How can a small protein cover a surface that combines exposed backbone, oily side chains and scattered charges? This site on universal stress protein poses that problem, with the edge of a β-sheet lying among helices and loops.

Target sequence: MSYQHLLVAVDGSPTADHAVNEATGLAQATGGRIRLLNVMDPLAHISGFERPEVYSQEVLPRLRQAGEALLHRTQERVAQSGVPVDTVLIENLDARVADLVVEHAKAWGADLIVLGTHGRRGLARVLMGSDAEQIARTAPVPVLLVRLPAGADGGAASA

Starting design, a 68-residue minibinder: QSRRRFILNLPIRYPDGSPAEYEFIRIVDFPGEGEEEEEEEIEREFTPEEIVEVMEEFEELVEEEAQQ

Computed backbone of the complex, before any changes:
């Protein structure tokens, strides 16, 4: 059975949560497992000329804690479905997010990468220069983009 | 080195009415060809097992094309 190692990128957004839910259903169907990956990017927002070590020493631990908390609560949700799941937090210091995702997919032996998106259909038209586009162009394995349809998060009020 | 992008679009709805829309993307290297997109669209209701089957069938076709 294909798709035994699903790498799912998460960031806590509704689009990423939707992608996790869809990946969980696929893993149940294949008997596969999920690895949840979060890329923590504290230095992408700090220029190389800024020097407040207090900022880095206080902000970095909080960002790490937030990423770990996100991965933990997402892992708990996936585990409720009986799917084997683990987590990885990657601290990005100087690389493109897409490169870190692709490198981890190779190292872990992923056979599918799952990403959430809001973009228009057609990767070439919508995702030029985005992380999802860069992942799809460089990944050694298939990439599944899961779109959050309009109203999916707002339609739950009537159920 | 040339690369071809194969895209399977699955604008599906589950039987409970929840929407799902998938783009399944496989990129392979081809000698002598530039980047191209080949898209296929299958619109119907799918179970997760059927989605896996369609993705597996699509990947087999991509691999056959890549070996030409």
């Amino acid at each position: 059975m294909s798709y035994q190692h699903l790498l799912v990128a998460v960031d806590g957004s509704p689009t990423a949560d939707h992608a996790v839910n869809e990946a969980t259903g696929l893993a149940q169907a294949t008997g596969g497992r999920i690895r949840l990956l979060n890329v923590m990017d504290p230095l992408a927002h700090i220029s190389g000329f800024e020097r407040p070590e207090v900022y880095s020493q206080e902000v970095l631990p909080r960002l790490r804690q937030a990423g770990e908390a996100l991965l933990h609560r997402t892992q708990e949700r996936v585990a409720q479905s009986g799917v084997p799941v683990d987590t990885v937090l990657i601290e990005n210091l100087d690389a493109r997010v897409a490169d870190l995702v692709v490198e981890h997919a190779k190292a872990w032996g992923a056979d599918l990468i799952v990403l959430g998106t809001h973009g228009r259909r057609g990767l070439a038209r919508v995702l030029m220069g985005s992380d999802a586009e860069q992942i799809a162009r460089t990944a050694p394995v298939p990439v599944l983009l899961v779109r959050l349809p309009a109203g999916a998060d707002g339609g739950a009020a009537s159920a | 080195q040339s690369r071809r992008r194969f895209i399977l679009n699955l604008p599906i709805r589950y039987p409970d009415g929840s929407p799902a829309e998938y783009e399944f993307i496989r990129i392979v290297d081809f000698p002598g060809e530039g980047e191209e997109e080949e898209e296929e669209e299958i619109e119907r209701e799918f179970t997760p097992e059927e989605i896996v089957e369609v993705m597996e069938e699509f990947e087999e076709l991509v691999e056959e094309e890549a070996q030409q």

Every structure and binding verdict here comes from computation rather than experiment. The binder begins with its second strand paired to the target's sheet and its helix near the target's N-terminus. Each mutant is made from and compared with the reference, meaning the best design so far. All mutations are in the binder.

## Mutant 1

Are R26Y and V52A together a help, a hindrance, or neither for binding?

Prediction: A large hindrance. In the reference, the binder's strand residue Arg26 rests against target Pro142, and its helix residue Val52 against target Tyr3 and Thr30. Alanine may leave a gap, but the mutant cannot be placed reliably, and neither mutation can be singled out.

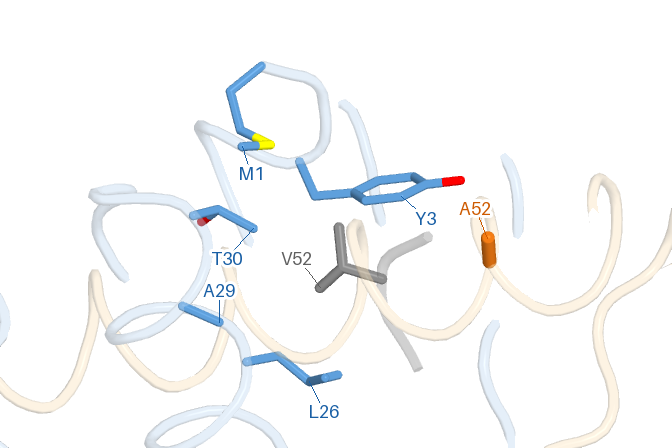
V52A overlaid on the reference pose near target Tyr3 and Thr30, with the old side chain gray, the new one orange and target residues blue. The close-ups each come from a single predicted structure, whose polar contacts are dashed; the description keeps to bonds found in a majority of the models.

## Mutant 2

How should S18T with E56R rank against the reference?

Prediction: Below it. Binder Ser18, on the second strand, has no lasting target contact, whereas helix residue Glu56 hydrogen-bonds to target Ser2. Reversing that charge seems the likelier cause, though the mutant's placement is uncertain.

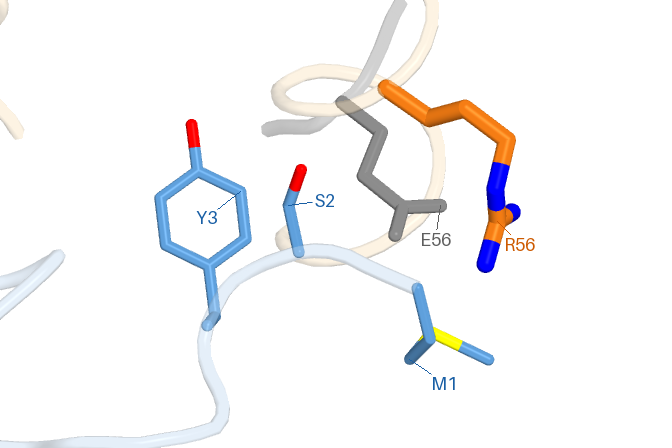
E56R beside target Met1, Ser2 and Tyr3.

## Mutant 3

Say we introduce P19E and F24L. Gain, loss, or no real change in binding?

Prediction: A large gain, making this the reference. On the second strand, Pro19's contact with target Pro149 gives way to Glu19 grazing target His18. Phe24 meets target Tyr3, Leu112, Pro142 and Leu144, while Leu24 keeps only Leu144. Other contacts also vanish, including binder Glu21's salt bridge to target Arg121, so contacts do not explain the gain. Removing proline may let the strand adopt a more regular shape.

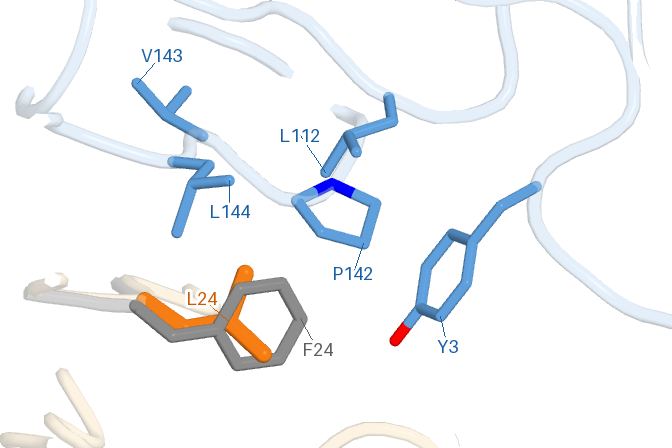
F24L among target Tyr3, Leu112, Pro142 and Leu144.

## Mutant 4

True or false: P48Y changes binding very little.

Prediction: False; binding improves, and this becomes the reference. Pro48, in the binder's helix, only skims the target's helix. Tyr48 lies against target Glu22, Gly25 and Leu26 and hydrogen-bonds to Glu22. Its ring probably covers surface that proline cannot reach, while its hydroxyl suits the carboxylate.

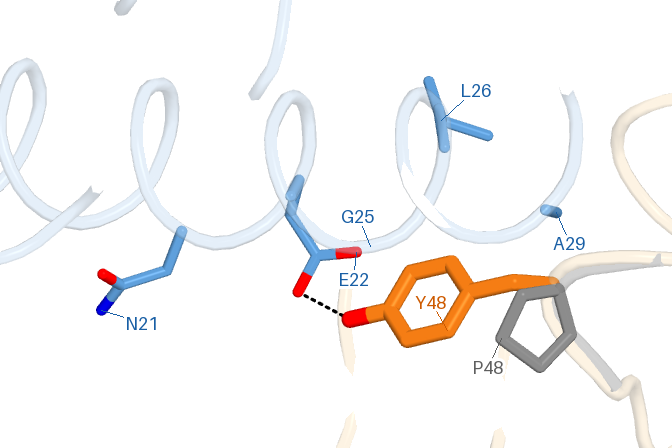
P48Y facing target Glu22, Gly25 and Leu26.

## Mutant 5

Would E49K with V52T count as affinity maturation?

Prediction: No, affinity stays about flat, and neither is kept. In the binder's helix, Lys49 touches target Ala29 more lightly than Glu49 does. Thr52 keeps valine's contact with target Thr30 but loses Tyr3. Threonine's similar branched shape may explain the tolerance.

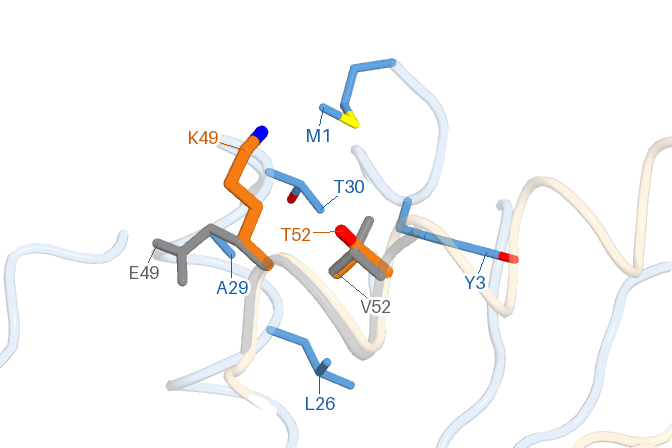
V52T and E49K near target Tyr3, Ala29 and Thr30.

## Mutant 6

What is your verdict on A20S with E23K: help, hindrance, or neither?

Prediction: A severe hindrance, with no dependable bound arrangement. In the reference's second strand, Ala20 contacts target Glu22, and Glu23 pairs its backbone with target Leu145. Lysine might be repelled by target Arg147, Glu23's salt-bridge partner in the starting design, but A20S could also contribute.

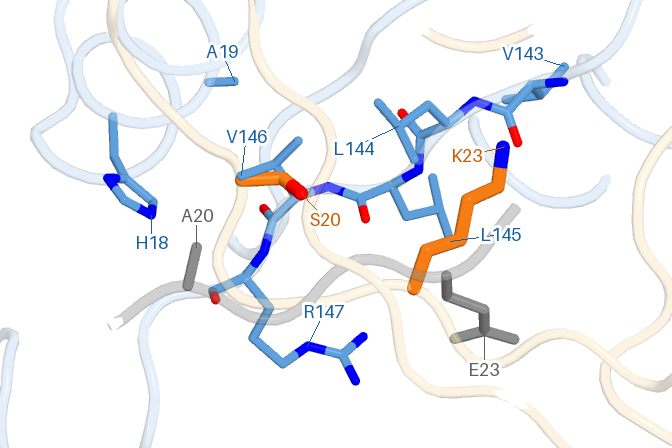
E23K and A20S overlaid on the reference pose near target His18, Leu145 and Arg147.

## Mutant 7

Where should Y22K with E23I rank relative to the reference?

Prediction: Far below it. Binder Tyr22, on the second strand, hydrogen-bonds to target Glu22 and nestles against target Leu26, Leu144 and Val146. Lysine could complement the acid but probably replaces the ring poorly. With binder Glu23 also changed and the complex unresolved, the cause remains open.

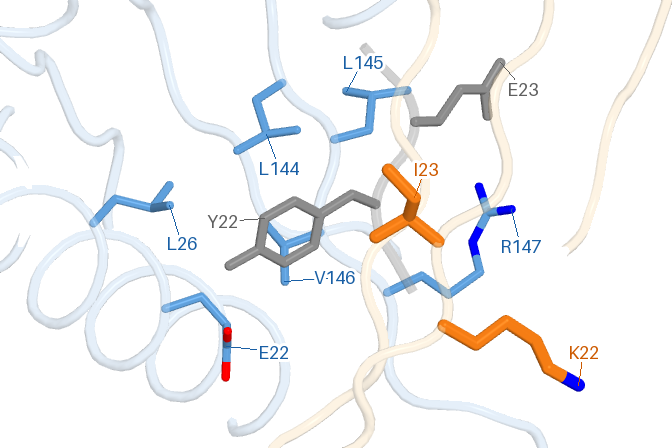
Y22K and E23I overlaid on the reference pose near target Glu22, Leu144 and Leu145.

## Mutant 8

Suppose we build in Y22H and I27M. Gain, loss, or no real change?

Prediction: A loss. Binder His22 keeps the hydrogen bond to target Glu22 and adds one to Arg147's backbone, but loses target Leu26 and Leu144. Further along the strand, Met27 meets target Arg137 more fully than Ile27 does, while binder Arg5 comes near that same positive charge. Reduced nonpolar coverage and repulsion may both matter.

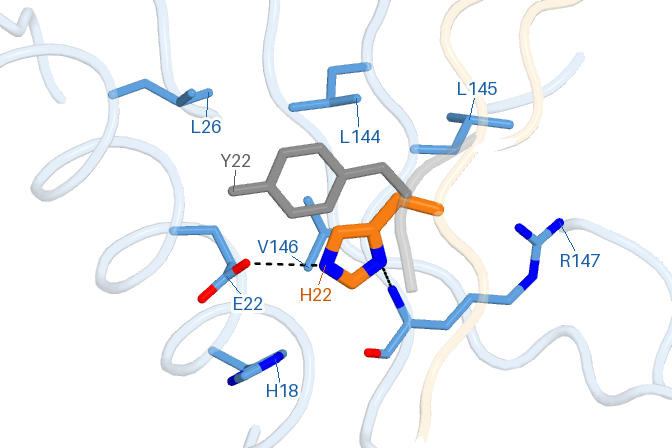
Y22H among target Glu22, Leu26, Leu144 and Arg147.

## Mutant 9

True or false: E23Y with E59Y leaves binding much as it is.

Prediction: False; binding deteriorates sharply. The reference's Glu23 lies against target Leu145, and its helix residue Glu59 against target Tyr3 and Pro142. Swapping these acids for bulky rings could disturb charge balance or fit, but no trustworthy structure distinguishes the two.

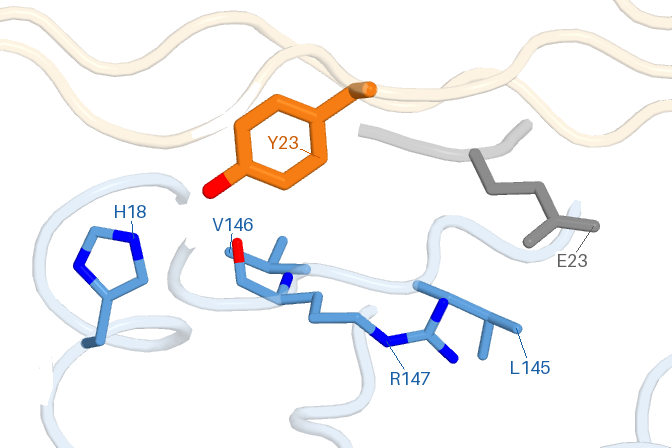
E23Y overlaid on the reference pose near target Leu145 and Arg147.

## Mutant 10

Would E21W be an affinity-maturing mutation?

Prediction: No, affinity is essentially level, so Glu21 stays. Both residues contact target Arg147 and pair with its backbone. This strand position seems to work mainly through its own backbone, which tryptophan preserves.

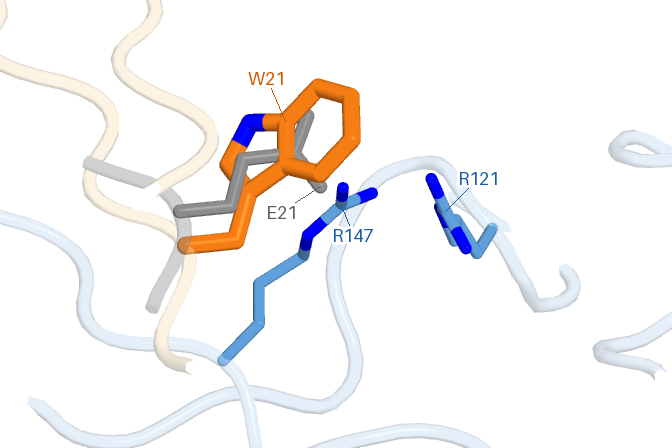
E21W beside target Arg121 and Arg147.

## Mutant 11

Does E56I help binding, hinder it, or neither?

Prediction: Neither, really, and it is not kept. In the binder's helix, Ile56 gives up glutamate's hydrogen bond to target Ser2 but touches both Ser2 and Tyr3. Added packing plausibly offsets the lost bond.

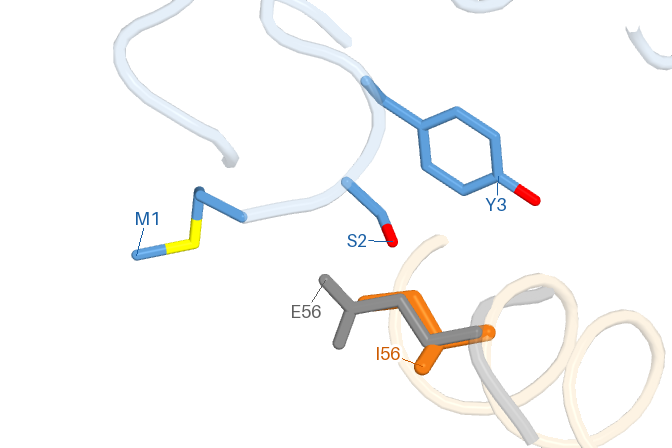
E56I next to target Met1, Ser2 and Tyr3.

## Mutant 12

How does L24I rank against the reference?

Prediction: About level, so Leu24 stays. Either isomer rests on target Leu144, suggesting that a medium aliphatic side chain suffices at this strand position. New contacts from binder Arg5 to target Glu133 and binder Ile27 to target Ala136 bring no clear benefit.

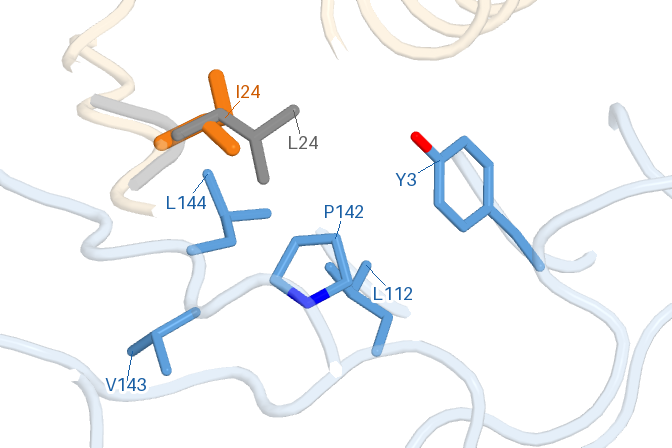
L24I near target Pro142 and Leu144.

## Mutant 13

Say the binder carries R3A and E23P. Gain, loss, or no real change?

Prediction: A large loss, leaving the binder's position uncertain. The reference's Arg3, on the first strand, hydrogen-bonds to target Arg137's backbone despite their like charges, and alanine's side chain cannot do so. Proline at 23 lacks the amide hydrogen used in strand pairing and may disrupt the link to target Leu145. However, mutants with other replacements there also fare badly, so backbone chemistry may be only part of it.

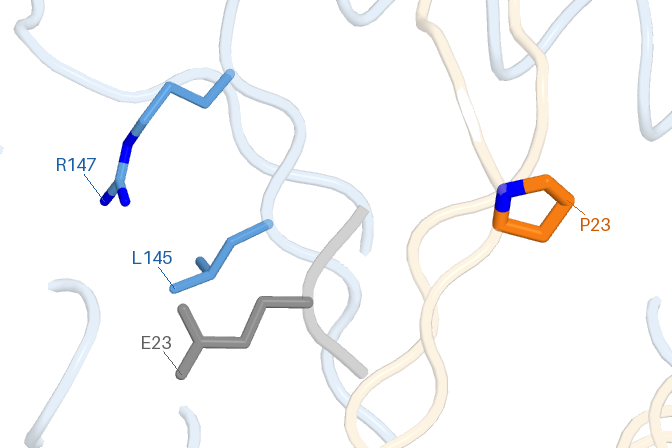
E23P overlaid on the reference pose beside target Leu145 and Arg147.

## Mutant 14

True or false: E23I with E59Y makes little difference to binding.

Prediction: False; binding weakens greatly, and no reliable complex emerges. Isoleucine generally suits strands and could retain Glu23's backbone bond to target Leu145. Every mutant lacking binder Glu23 falls far behind, which suggests that the acid matters, although each carries a second mutation, here beside target Tyr3 and Pro142.

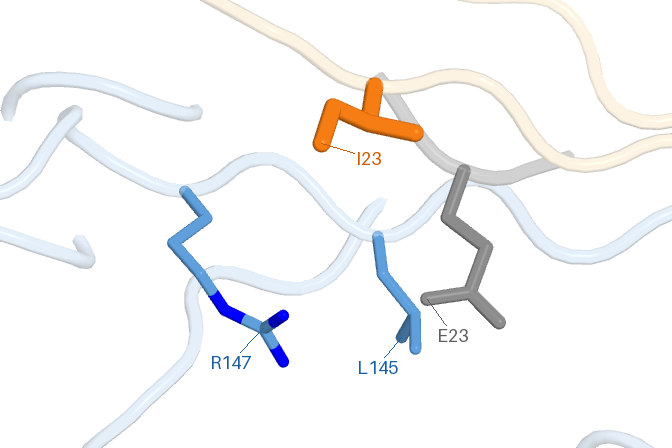
E23I overlaid on the reference pose beside target Leu145 and Arg147.

## Mutant 15

Would R26Y with E59T qualify as affinity maturation?

Prediction: Yes, affinity improves, and this becomes the reference. Binder Tyr26 trades arginine's hydrogen bond to target Pro140's backbone for contact with Val141 and Pro142, a nonpolar surface suited to a ring. Binder Thr59 hydrogen-bonds to target Tyr3, replacing glutamate's packing. Either could drive the gain. R26Y also appears in mutant 1, so its effect there may depend on V52A or the earlier background.

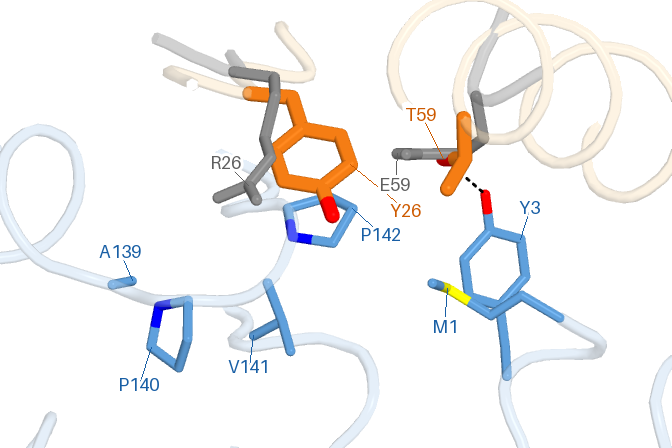
R26Y and E59T near target Tyr3, Val141 and Pro142.

## Mutant 16

Is Y14R a help, a hindrance, or neither?

Prediction: A hindrance, so Tyr14 stays. On the binder's first strand, tyrosine both hydrogen-bonds to target Glu22 and lies against it. Arg14 forms a salt bridge instead, which may not repay the lost packing and the cost of shedding water from charged groups.

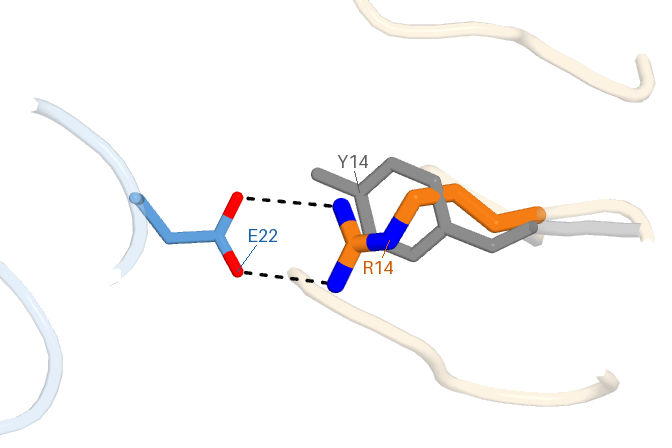
Y14R facing target Glu22.

## What this target wants

The best design carries P19E, F24L, R26Y, P48Y and E59T. Its interface is confidently modelled, and it is predicted to bind far better than the starting design.

Final sequence: QSRRRFILNLPIRYPDGSEAEYELIYIVDFPGEGEEEEEEEIEREFTYEEIVEVMEEFTELVEEEAQQ

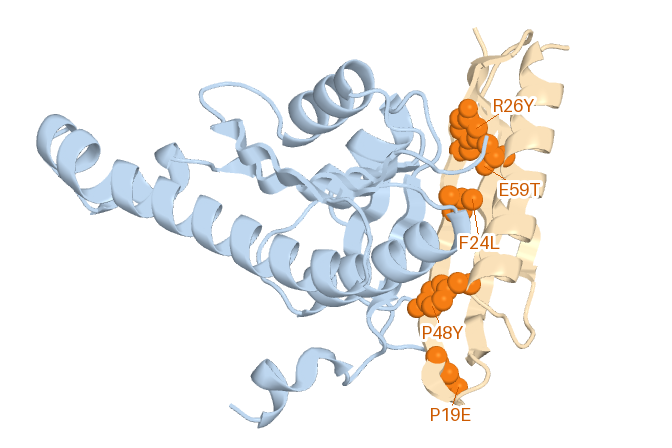
The final complex, with the target pale blue, the binder pale orange and side chains that differ from the start as orange spheres.

The predictions favor a binder strand whose positions 21, 23 and 25 pair with the backbone of target Arg147, Leu145 and Val143. They favor keeping binder Glu23, which in the final model forms salt bridges with target Arg120 and Arg147, and a medium aliphatic residue at 24. Leu24's benefit cannot be separated from Glu19's.

Tyrosines at binder positions 14, 22 and 48 combine packing with hydrogen bonds to target Glu22, and single mutations support those at 14 and 48. Binder Tyr26 and Thr59 are favored as a pair, while positions 21, 49, 52 and 56 tolerate some variation.

The predictions argue against arginine at 14 and, on the evidence of paired mutations only, against replacing Tyr22 or Glu23, shrinking Val52 to alanine, or placing arginine at 56 or tyrosine at 59.